Nanobody designs against the IS66 accessory protein TnpB

The target is the IS66 family insertion sequence element accessory protein TnpB from uncultured Sutterella sp.

Target sequence: MKFPSGNRRITLVVSPVDLRSGYRSLSAIARAALDIDVESGKEIVVFISRRRTCCKVIWCDERGSATLIRGLHVGRFESFLARAEGPSTKHFTAADLEKFLDGDPIYVKRSGLLS

Starting nanobody, numbered sequentially along the chain: QVQLVESGGGLVQAGGSLRLSCAASGITISRVSLGWYRQAPGKERELVAGISIDGSTTYYADSVKGRFTISRDNAKNTVYLQMNSLKPEDTAVYYCAATVRGPDRILYWGQGTQVTVSS

Structure prediction before any mutation:
Amino acid sequence: MKFPSGNRRITLVVSPVDLRSGYRSLSAIARAALDIDVESGKEIVVFISRRRTCCKVIWCDERGSATLIRGLHVGRFESFLARAEGPSTKHFTAADLEKFLDGDPIYVKRSGLLS
Amino acid sequence: QVQLVESGGGLVQAGGSLRLSCAASGITISRVSLGWYRQAPGKERELVAGISIDGSTTYYADSVKGRFTISRDNAKNTVYLQMNSLKPEDTAVYYCAATVRGPDRILYWGQGTQVTVSS
Repeated sequence: MKFPSGNRRITLVVSPVDLRSGYRSLSAIARAALDIDVESGKEIVVFISRRRTCCKVIWCDERGSATLIRGLHVGRFESFLARAEGPSTKHFTAADLEKFLDGDPIYVKRSGLLS
Repeated sequence: QVQLVESGGGLVQAGGSLRLSCAASGITISRVSLGWYRQAPGKERELVAGISIDGSTTYYADSVKGRFTISRDNAKNTVYLQMNSLKPEDTAVYYCAATVRGPDRILYWGQGTQVTVSS
């Protein structure tokens, strides 16, 4: 799925959240727990549901706030919970986000870094 | 090196209260965002409460709203979670976390403290 990322930094919140929350609550999560200011216009934040069948993407531009609600017809969004002590966030490239929004796996090589 | 050390967990009856503490060293908590997370057996880790760097923004999960309060004491370099009206579903390992600003947001985690609520 094409996404208008621009030059924004893209962060996945690995820990699932209650997606009944709207933009204001999700923005408060990003600000309060992760020190991410979505309203700066420089950040994109991705939240996933517990079952990983739905995600929400929040961002701002010069005209207002935006929320994408993405559900998959089949399959689930990729899980990044590799270890209990692992990070609660993951950084995406624009290409990573577009693959993720289609429910596609983001490639991780045994010898390389996550992209 | 950053260390976060949780304390104050234990066994408590439903309806009871506990206060969790997280003492930080190697960072100054007045310059980071702080959160409490929990992980129940067989479940994924979830954010329970968060507080922004300047304290102006707080977050609480709906399941704990009105019962739990996050606070910080910058002079003691310590973050707290006051947990009131505890329920059996609050049973989990509770972790404090600090988010350090940078090109990548790096979360530092404590070792966790067990909270068990019996009915």

All structures here are computed, so read every effect on binding as a prediction, not a measurement.

1. Problem: The nanobody's Ser33 rests on target Ala33, and its Tyr59 on target Ile29. What happens with alanine in place of Ser33 and lysine in place of Tyr59? Solution: A large predicted loss, with no reliable binding pose. Charged lysine may suit the greasy isoleucine poorly, but this design cannot separate the two replacements.

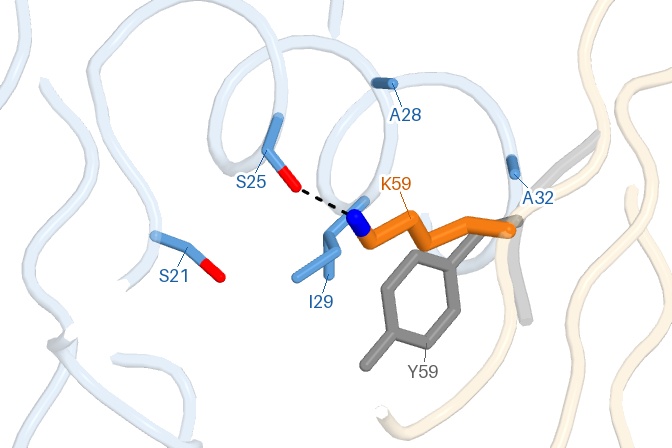
Lysine in place of Tyr59 near target Ala28 and Ile29, with the old side chain gray, the new one orange and target residues blue. Each close-up shows one of several predicted models, with close polar atoms joined by dashes; a bond that most other predictions lack is treated as absent in the text.

2. Problem: Ser52 lies against target Arg31, and Leu107 against target Ser88. How does the starting design fare with threonine in place of Ser52 and phenylalanine in place of Leu107? Solution: The predicted loss is large, and the model cannot place the binder with confidence. Both replacements add bulk, so either might crowd its site.

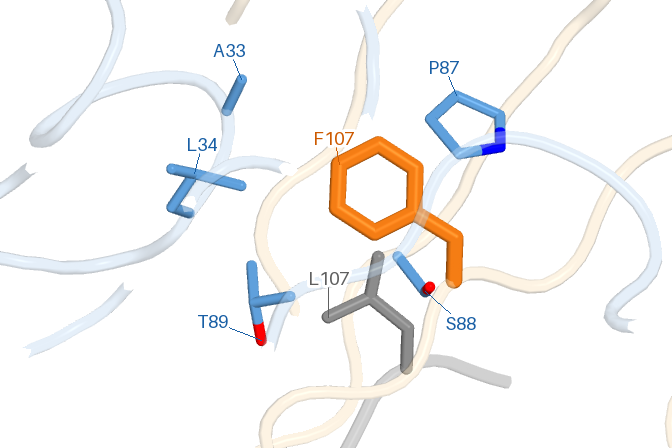
Phenylalanine in place of Leu107 near target Pro87, Ser88 and Thr89.

3. Problem: Arg105 hydrogen-bonds to the backbone of target Leu34 and Asp35, touches Ile36 and forms a salt bridge with Glu43, though it sits near the like-charged Arg9. What follows from leucine in place of Arg105, with histidine in place of Tyr59, the residue on target Ile29? Solution: This is a predicted loss, and the pose is uncertain. Leucine cannot make arginine's polar bonds, although the histidine may also matter.

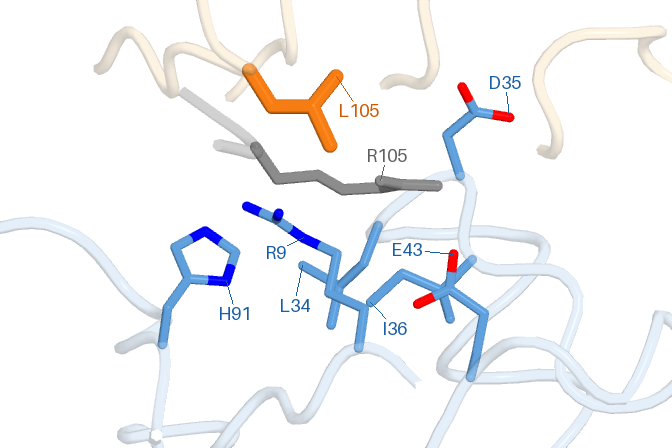
Leucine in place of Arg105, overlaid on the earlier pose, near target Leu34, Asp35 and Glu43.

4. Problem: Thr99 hydrogen-bonds to the backbone of target Ala33 and leans on target Leu34. What does valine in place of Thr99 do? Solution: It brings a predicted gain and becomes the best design so far. Valine gives up the hydrogen bond but stays on Leu34, while the binder's Asp54 gains a salt bridge with target Arg31. A nonpolar side chain of threonine's size probably suits the leucine better.

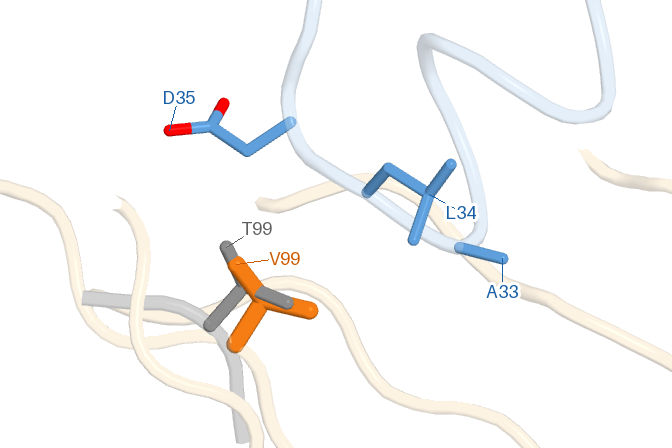
Valine in place of Thr99 near target Ala33, Leu34 and Asp35.

5. Problem: In the Val99 design, Ser33 only grazes the target from Arg31 to Asp35, and Tyr59 lies on target Ala28 and Ile29. What about asparagine in place of Ser33 and arginine in place of Tyr59? Solution: A large loss is predicted, and no dependable pose emerges. Asparagine may be too big, or arginine too polar for its nonpolar neighbors.

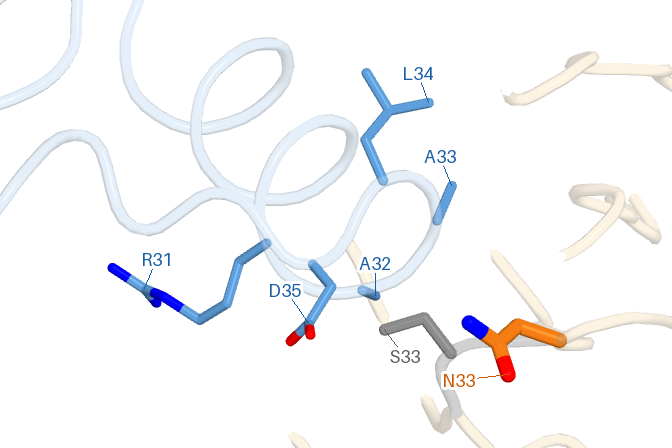
Asparagine in place of Ser33 near target Arg31 through Asp35.

6. Problem: With Tyr59 covering target Ala28 and Ile29, what is the effect of glutamate in place of Tyr59 alone? Solution: This single replacement causes a large predicted loss and leaves the pose unresolved. The nonpolar patch on the target helix probably favors a broad ring over a charge.

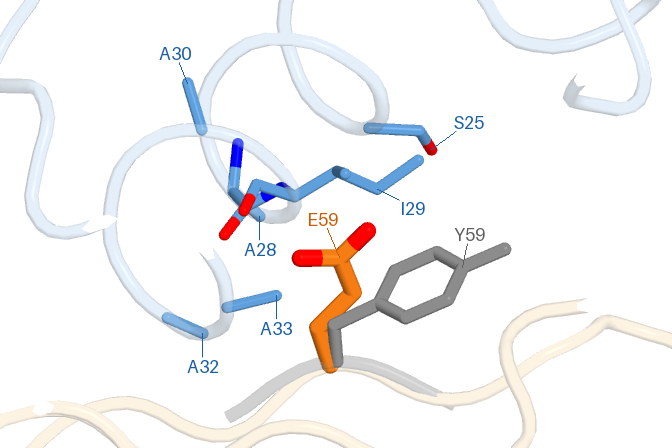
Glutamate in place of Tyr59, overlaid on the earlier pose, near target Ala28 and Ile29.

7. Problem: Thr57 touches target Ala28 and Arg31 and hydrogen-bonds to the arginine. How does asparagine in place of Thr57 compare? Solution: It gives a large predicted loss, without a trustworthy pose. Asparagine can also form hydrogen bonds, so threonine's compact shape and methyl group may be what fits this helix.

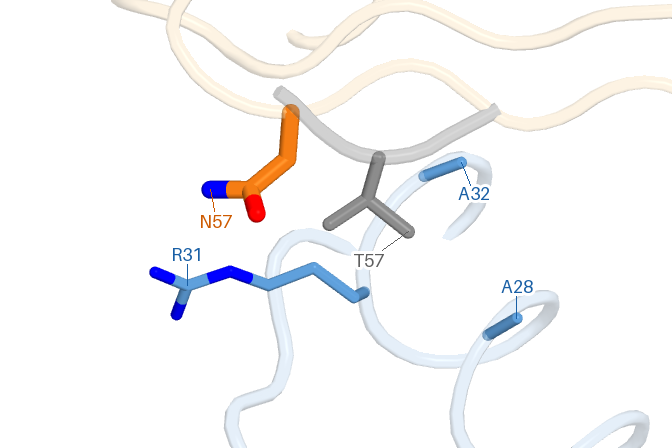
Asparagine in place of Thr57 near target Ala28, Arg31 and Ala32.

8. Problem: Ile51 just brushes target Ala32, and Tyr59 sits on target Ala28 and Ile29. What comes of phenylalanine in place of Ile51 and leucine in place of Tyr59? Solution: The pair yields a large predicted loss and no settled pose. Leucine may cover the helix less well than a ring, or phenylalanine may distort the binder's CDR2 loop.

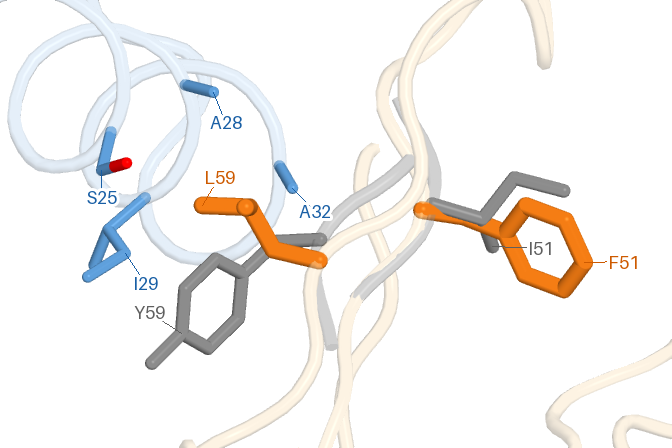
Leucine in place of Tyr59 and phenylalanine in place of Ile51 near target Ala28, Ile29 and Ala32.

9. Problem: Ile53 rests on target Asp35, while Ile106 has no lasting target contact. What happens with valine in place of Ile53 and tyrosine in place of Ile106? Solution: The result is a predicted gain, and both join Val99 in the best design so far. Val53 hardly reaches Asp35, but Tyr106 lies along target Glu85, Gly86 and Pro87 and hydrogen-bonds to the Glu85 backbone. Binder Ile51 and Asp104 gain hydrogen bonds to the backbone of target Ala32 and His91, respectively. The ring's new contacts could explain the gain, though neither replacement is tested alone.

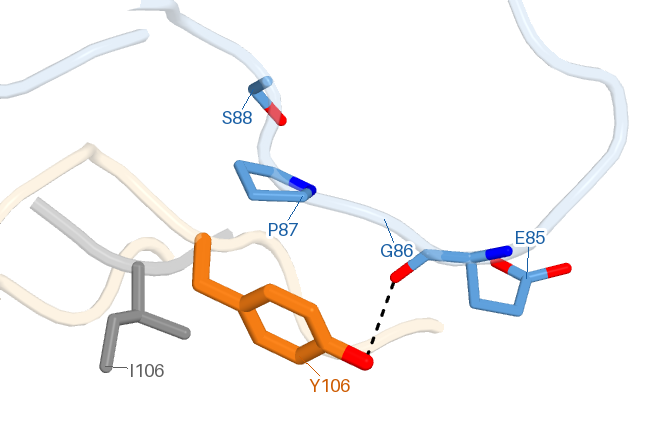
Tyrosine in place of Ile106 near target Glu85, Gly86 and Pro87.

10. Problem: Arg105 now hydrogen-bonds to the backbone of target Leu34 and Asp35, touches Leu34, Ile36 and Thr89, and bonds through its own backbone to Ser88 and Thr89. What does tyrosine in place of Arg105 do? Solution: Predicted binding suffers a large loss, and the pose becomes unreliable. A rigid ring probably cannot reproduce arginine's reach and hydrogen-bond donors.

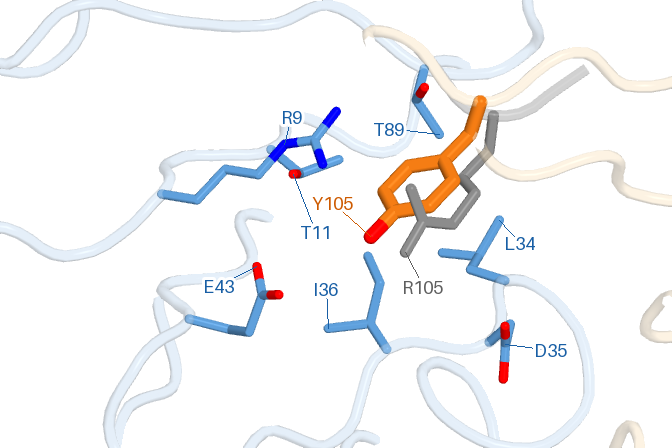
Tyrosine in place of Arg105 near target Leu34, Asp35, Ile36 and Thr89.

11. Problem: Asp54 forms a salt bridge with target Arg31, and Val99 touches target Leu34. What follows from glutamine in place of Asp54 and tyrosine in place of Val99? Solution: The model predicts a large loss and finds no convincing pose. Glutamine removes the charge that pairs with Arg31, and tyrosine may overfill the space beside Leu34. Either could be responsible.

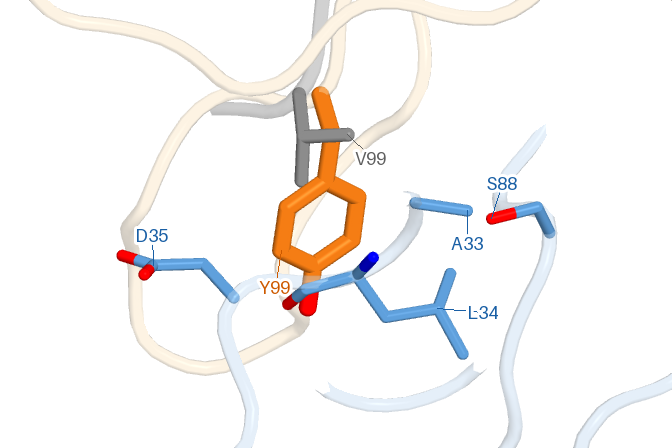
Tyrosine in place of Val99 near target Ala33, Leu34 and Asp35.

12. Problem: Ser52 sits against target Arg31, and the backbone of Pro103 hydrogen-bonds to target Arg9. How does the binder fare with phenylalanine in place of Ser52 and tyrosine in place of Pro103? Solution: Together they produce a large predicted loss, with the pose in doubt. A ring may not fit at position 52, and losing proline may loosen the CDR3 loop.

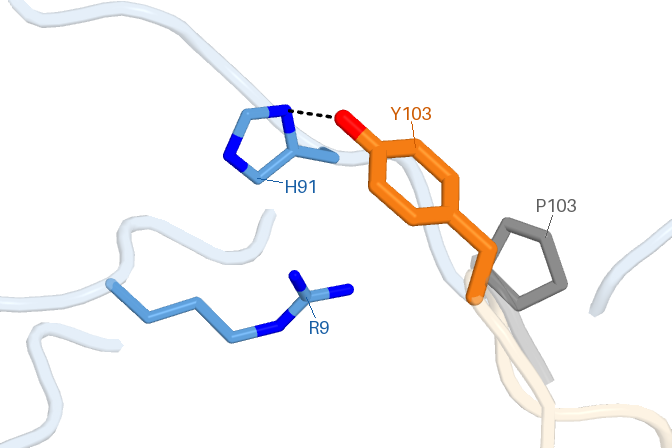
Tyrosine in place of Pro103 near target Arg9 and His91.

13. Problem: Asp104 touches target Thr89 and Lys90 and hydrogen-bonds to the His91 backbone. What is the effect of glutamine in place of Asp104? Solution: A predicted loss. Glutamine only leans on His91, while binder Arg105 loses its packing with target Leu34 and Tyr106 loses its hold on target Glu85. The longer, neutral side chain seems to shift its neighbors in the loop.

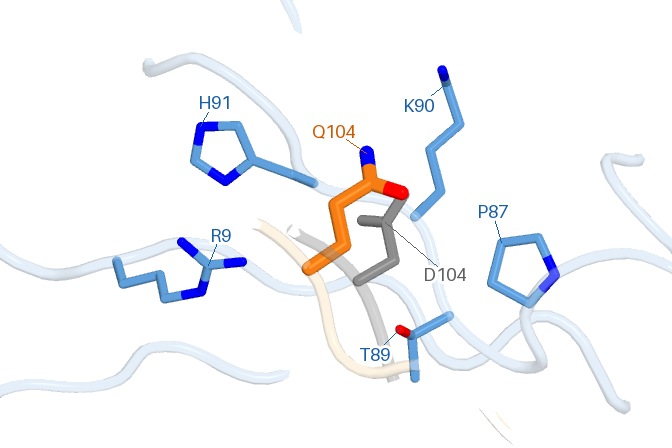
Glutamine in place of Asp104 near target Thr89, Lys90 and His91.

14. Problem: Thr57 contacts target Ala28 and Arg31, while Tyr106 spans target Glu85 to Pro87 and bonds to the Glu85 backbone. What about serine in place of Thr57 and glutamate in place of Tyr106? Solution: The predicted loss is large, and no firm pose is found. Serine lacks threonine's methyl group, and glutamate trades a ring for a charge that Glu85 may repel. Their separate effects are unknown.

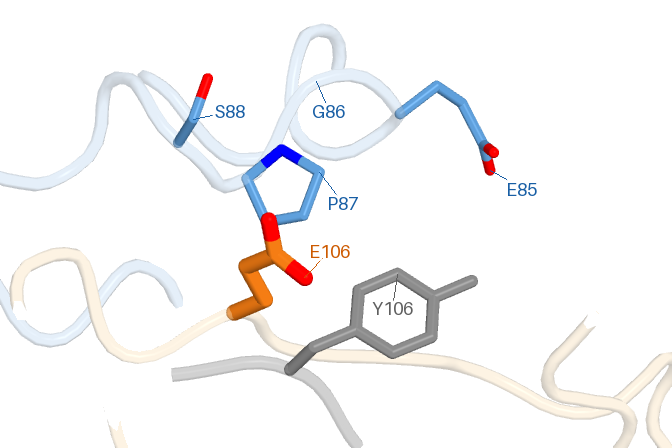
Glutamate in place of Tyr106 near target Glu85, Gly86 and Pro87.

15. Problem: Ile51 shares a backbone hydrogen bond with target Ala32, and Ser52 touches target Arg31. What comes of leucine in place of Ile51 and aspartate in place of Ser52? Solution: A large predicted loss follows, with no credible pose. Aspartate might attract Arg31, but binder Asp54 already pairs with it and room may be short. Leucine could also disturb the backbone contact.

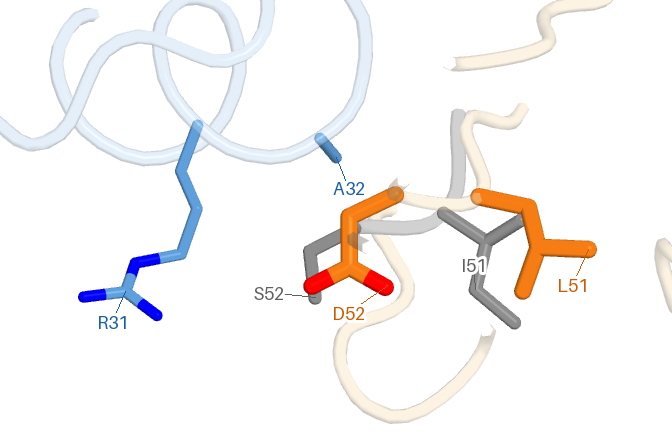
Aspartate in place of Ser52 and leucine in place of Ile51 near target Arg31 and Ala32.

16. Problem: Ser33 now hydrogen-bonds to the backbone of target Arg31, and Leu107 rests on target Ser88. What happens with alanine in place of Ser33 and arginine in place of Leu107? Solution: This is a large predicted gain, and both are carried into the best design so far. The alanine nestles against target Ala33. Arg107 keeps the Ser88 contact, hydrogen-bonds to target Ser15 and pairs its backbone with that of Gly86. Binder Asp104 trades its bond to target His91 for backbone pairing with Ser88 and Thr89, although Arg105 loses its packing on target Leu34 and Ile36. CDR3 seems to align more closely with the target chain, but the credit cannot be divided. The same alanine appears in design 1, which casts suspicion on the lysine there.

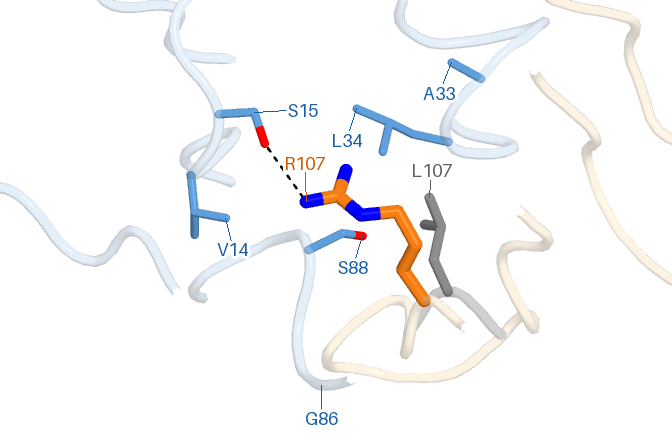
Arginine in place of Leu107 near target Ser15, Gly86 and Ser88.

17. Problem: In this design, Tyr106 hydrogen-bonds to target Glu85 and lies along Glu85, Gly86 and Pro87. How does methionine in place of Tyr106 compare? Solution: It comes out as a predicted loss. Methionine still touches Gly86 and Pro87 but drops Glu85, suggesting that tyrosine's ring and hydroxyl offer more than nonpolar bulk.

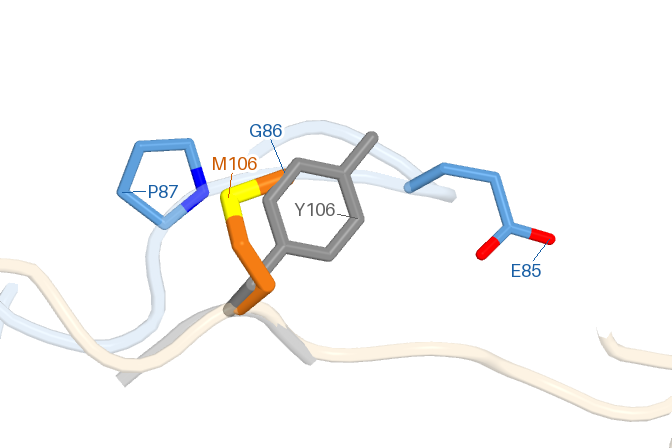
Methionine in place of Tyr106 near target Glu85, Gly86 and Pro87.

18. Problem: Tyr59 covers target Ala28 and Ile29, while Arg105 links the backbone of target Leu34 and Asp35 with Ser88 and Thr89. What follows from phenylalanine in place of Tyr59 and serine in place of Arg105? Solution: A large loss is predicted. Phe59 keeps only Ile29, and Ser105 makes no stable contact. Binder Arg101 loses its salt bridge with target Asp35 and nears the like-charged Arg9, while Asp104 loses its backbone pairing with target Ser88. Serine is probably too short to anchor the loop, though phenylalanine may contribute.

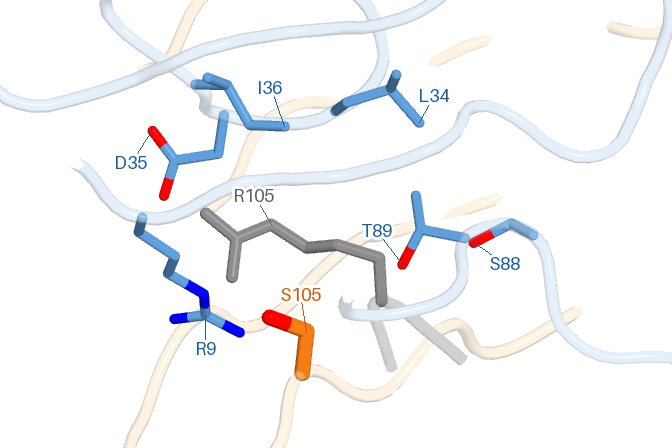
Serine in place of Arg105 near target Leu34, Asp35, Ser88 and Thr89.

19. Problem: Asp104 touches target Pro87 and pairs its backbone with Ser88 and Thr89. Arg107 bonds to target Ser15 and Gly86 and touches Ser88. What about histidine in place of Asp104 and glutamine in place of Arg107? Solution: They bring a large predicted loss. His104 has no persistent contact, and Gln107 retains only Ser88. Binder Arg105 and Tyr106 also lose hydrogen bonds to target Ser88 and Glu85, respectively. Either replacement may pull CDR3 out of alignment.

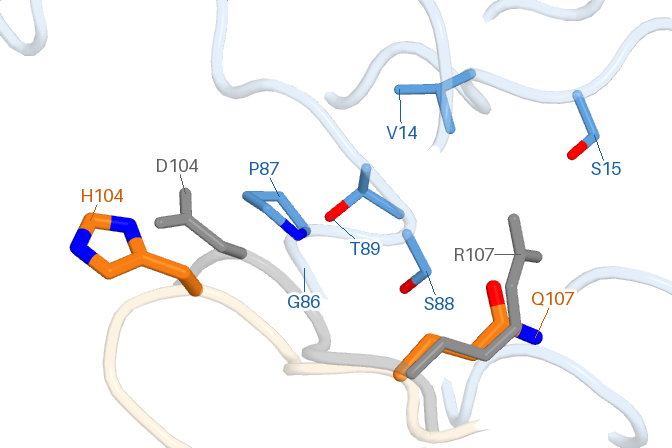
Glutamine in place of Arg107 and histidine in place of Asp104 near target Ser15, Gly86, Ser88 and Thr89.

The best overall is design 16, which carries Ala33, Val53, Val99, Tyr106 and Arg107. It shows a large predicted gain over the start and a confidently modeled interface.

Final sequence: QVQLVESGGGLVQAGGSLRLSCAASGITISRVALGWYRQAPGKERELVAGISVDGSTTYYADSVKGRFTISRDNAKNTVYLQMNSLKPEDTAVYYCAAVVRGPDRYRYWGQGTQVTVSS

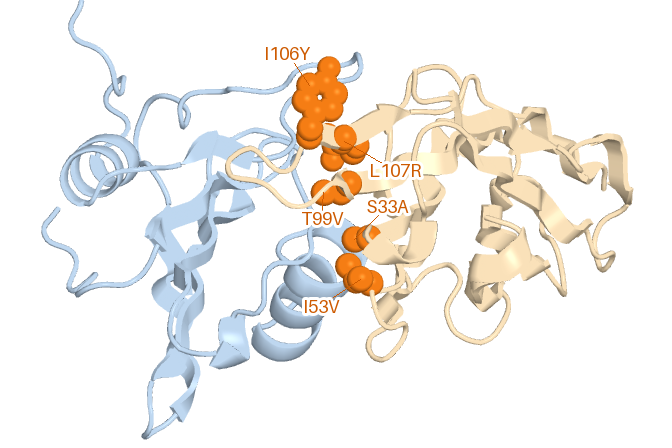
The final complex, with the target pale blue, the binder pale orange and side chains that differ from the start as orange spheres.

The predictions favor a binder that holds two regions of this target. Along the target's Ala28 to Asp35 stretch, they favor tyrosine at binder position 59, threonine at 57, and compact side chains at 33, 52 and 99. Salt bridges flank this largely nonpolar contact, joining binder Asp54 to target Arg31 and binder Arg101 to target Asp35.

Along the target's Glu85 to Thr89 stretch, they favor a CDR3 that pairs backbone to backbone. That loop does best with aspartate at 104, arginine at 105 to bridge the two regions, tyrosine at 106 to engage target Glu85, and arginine at 107 to reach target Ser15.

Single replacements argue against glutamate at binder position 59, asparagine at 57, glutamine at 104, tyrosine at 105 and methionine at 106. Extra bulk at 33, 52 or 99 also looks best avoided, although that evidence comes only from paired replacements.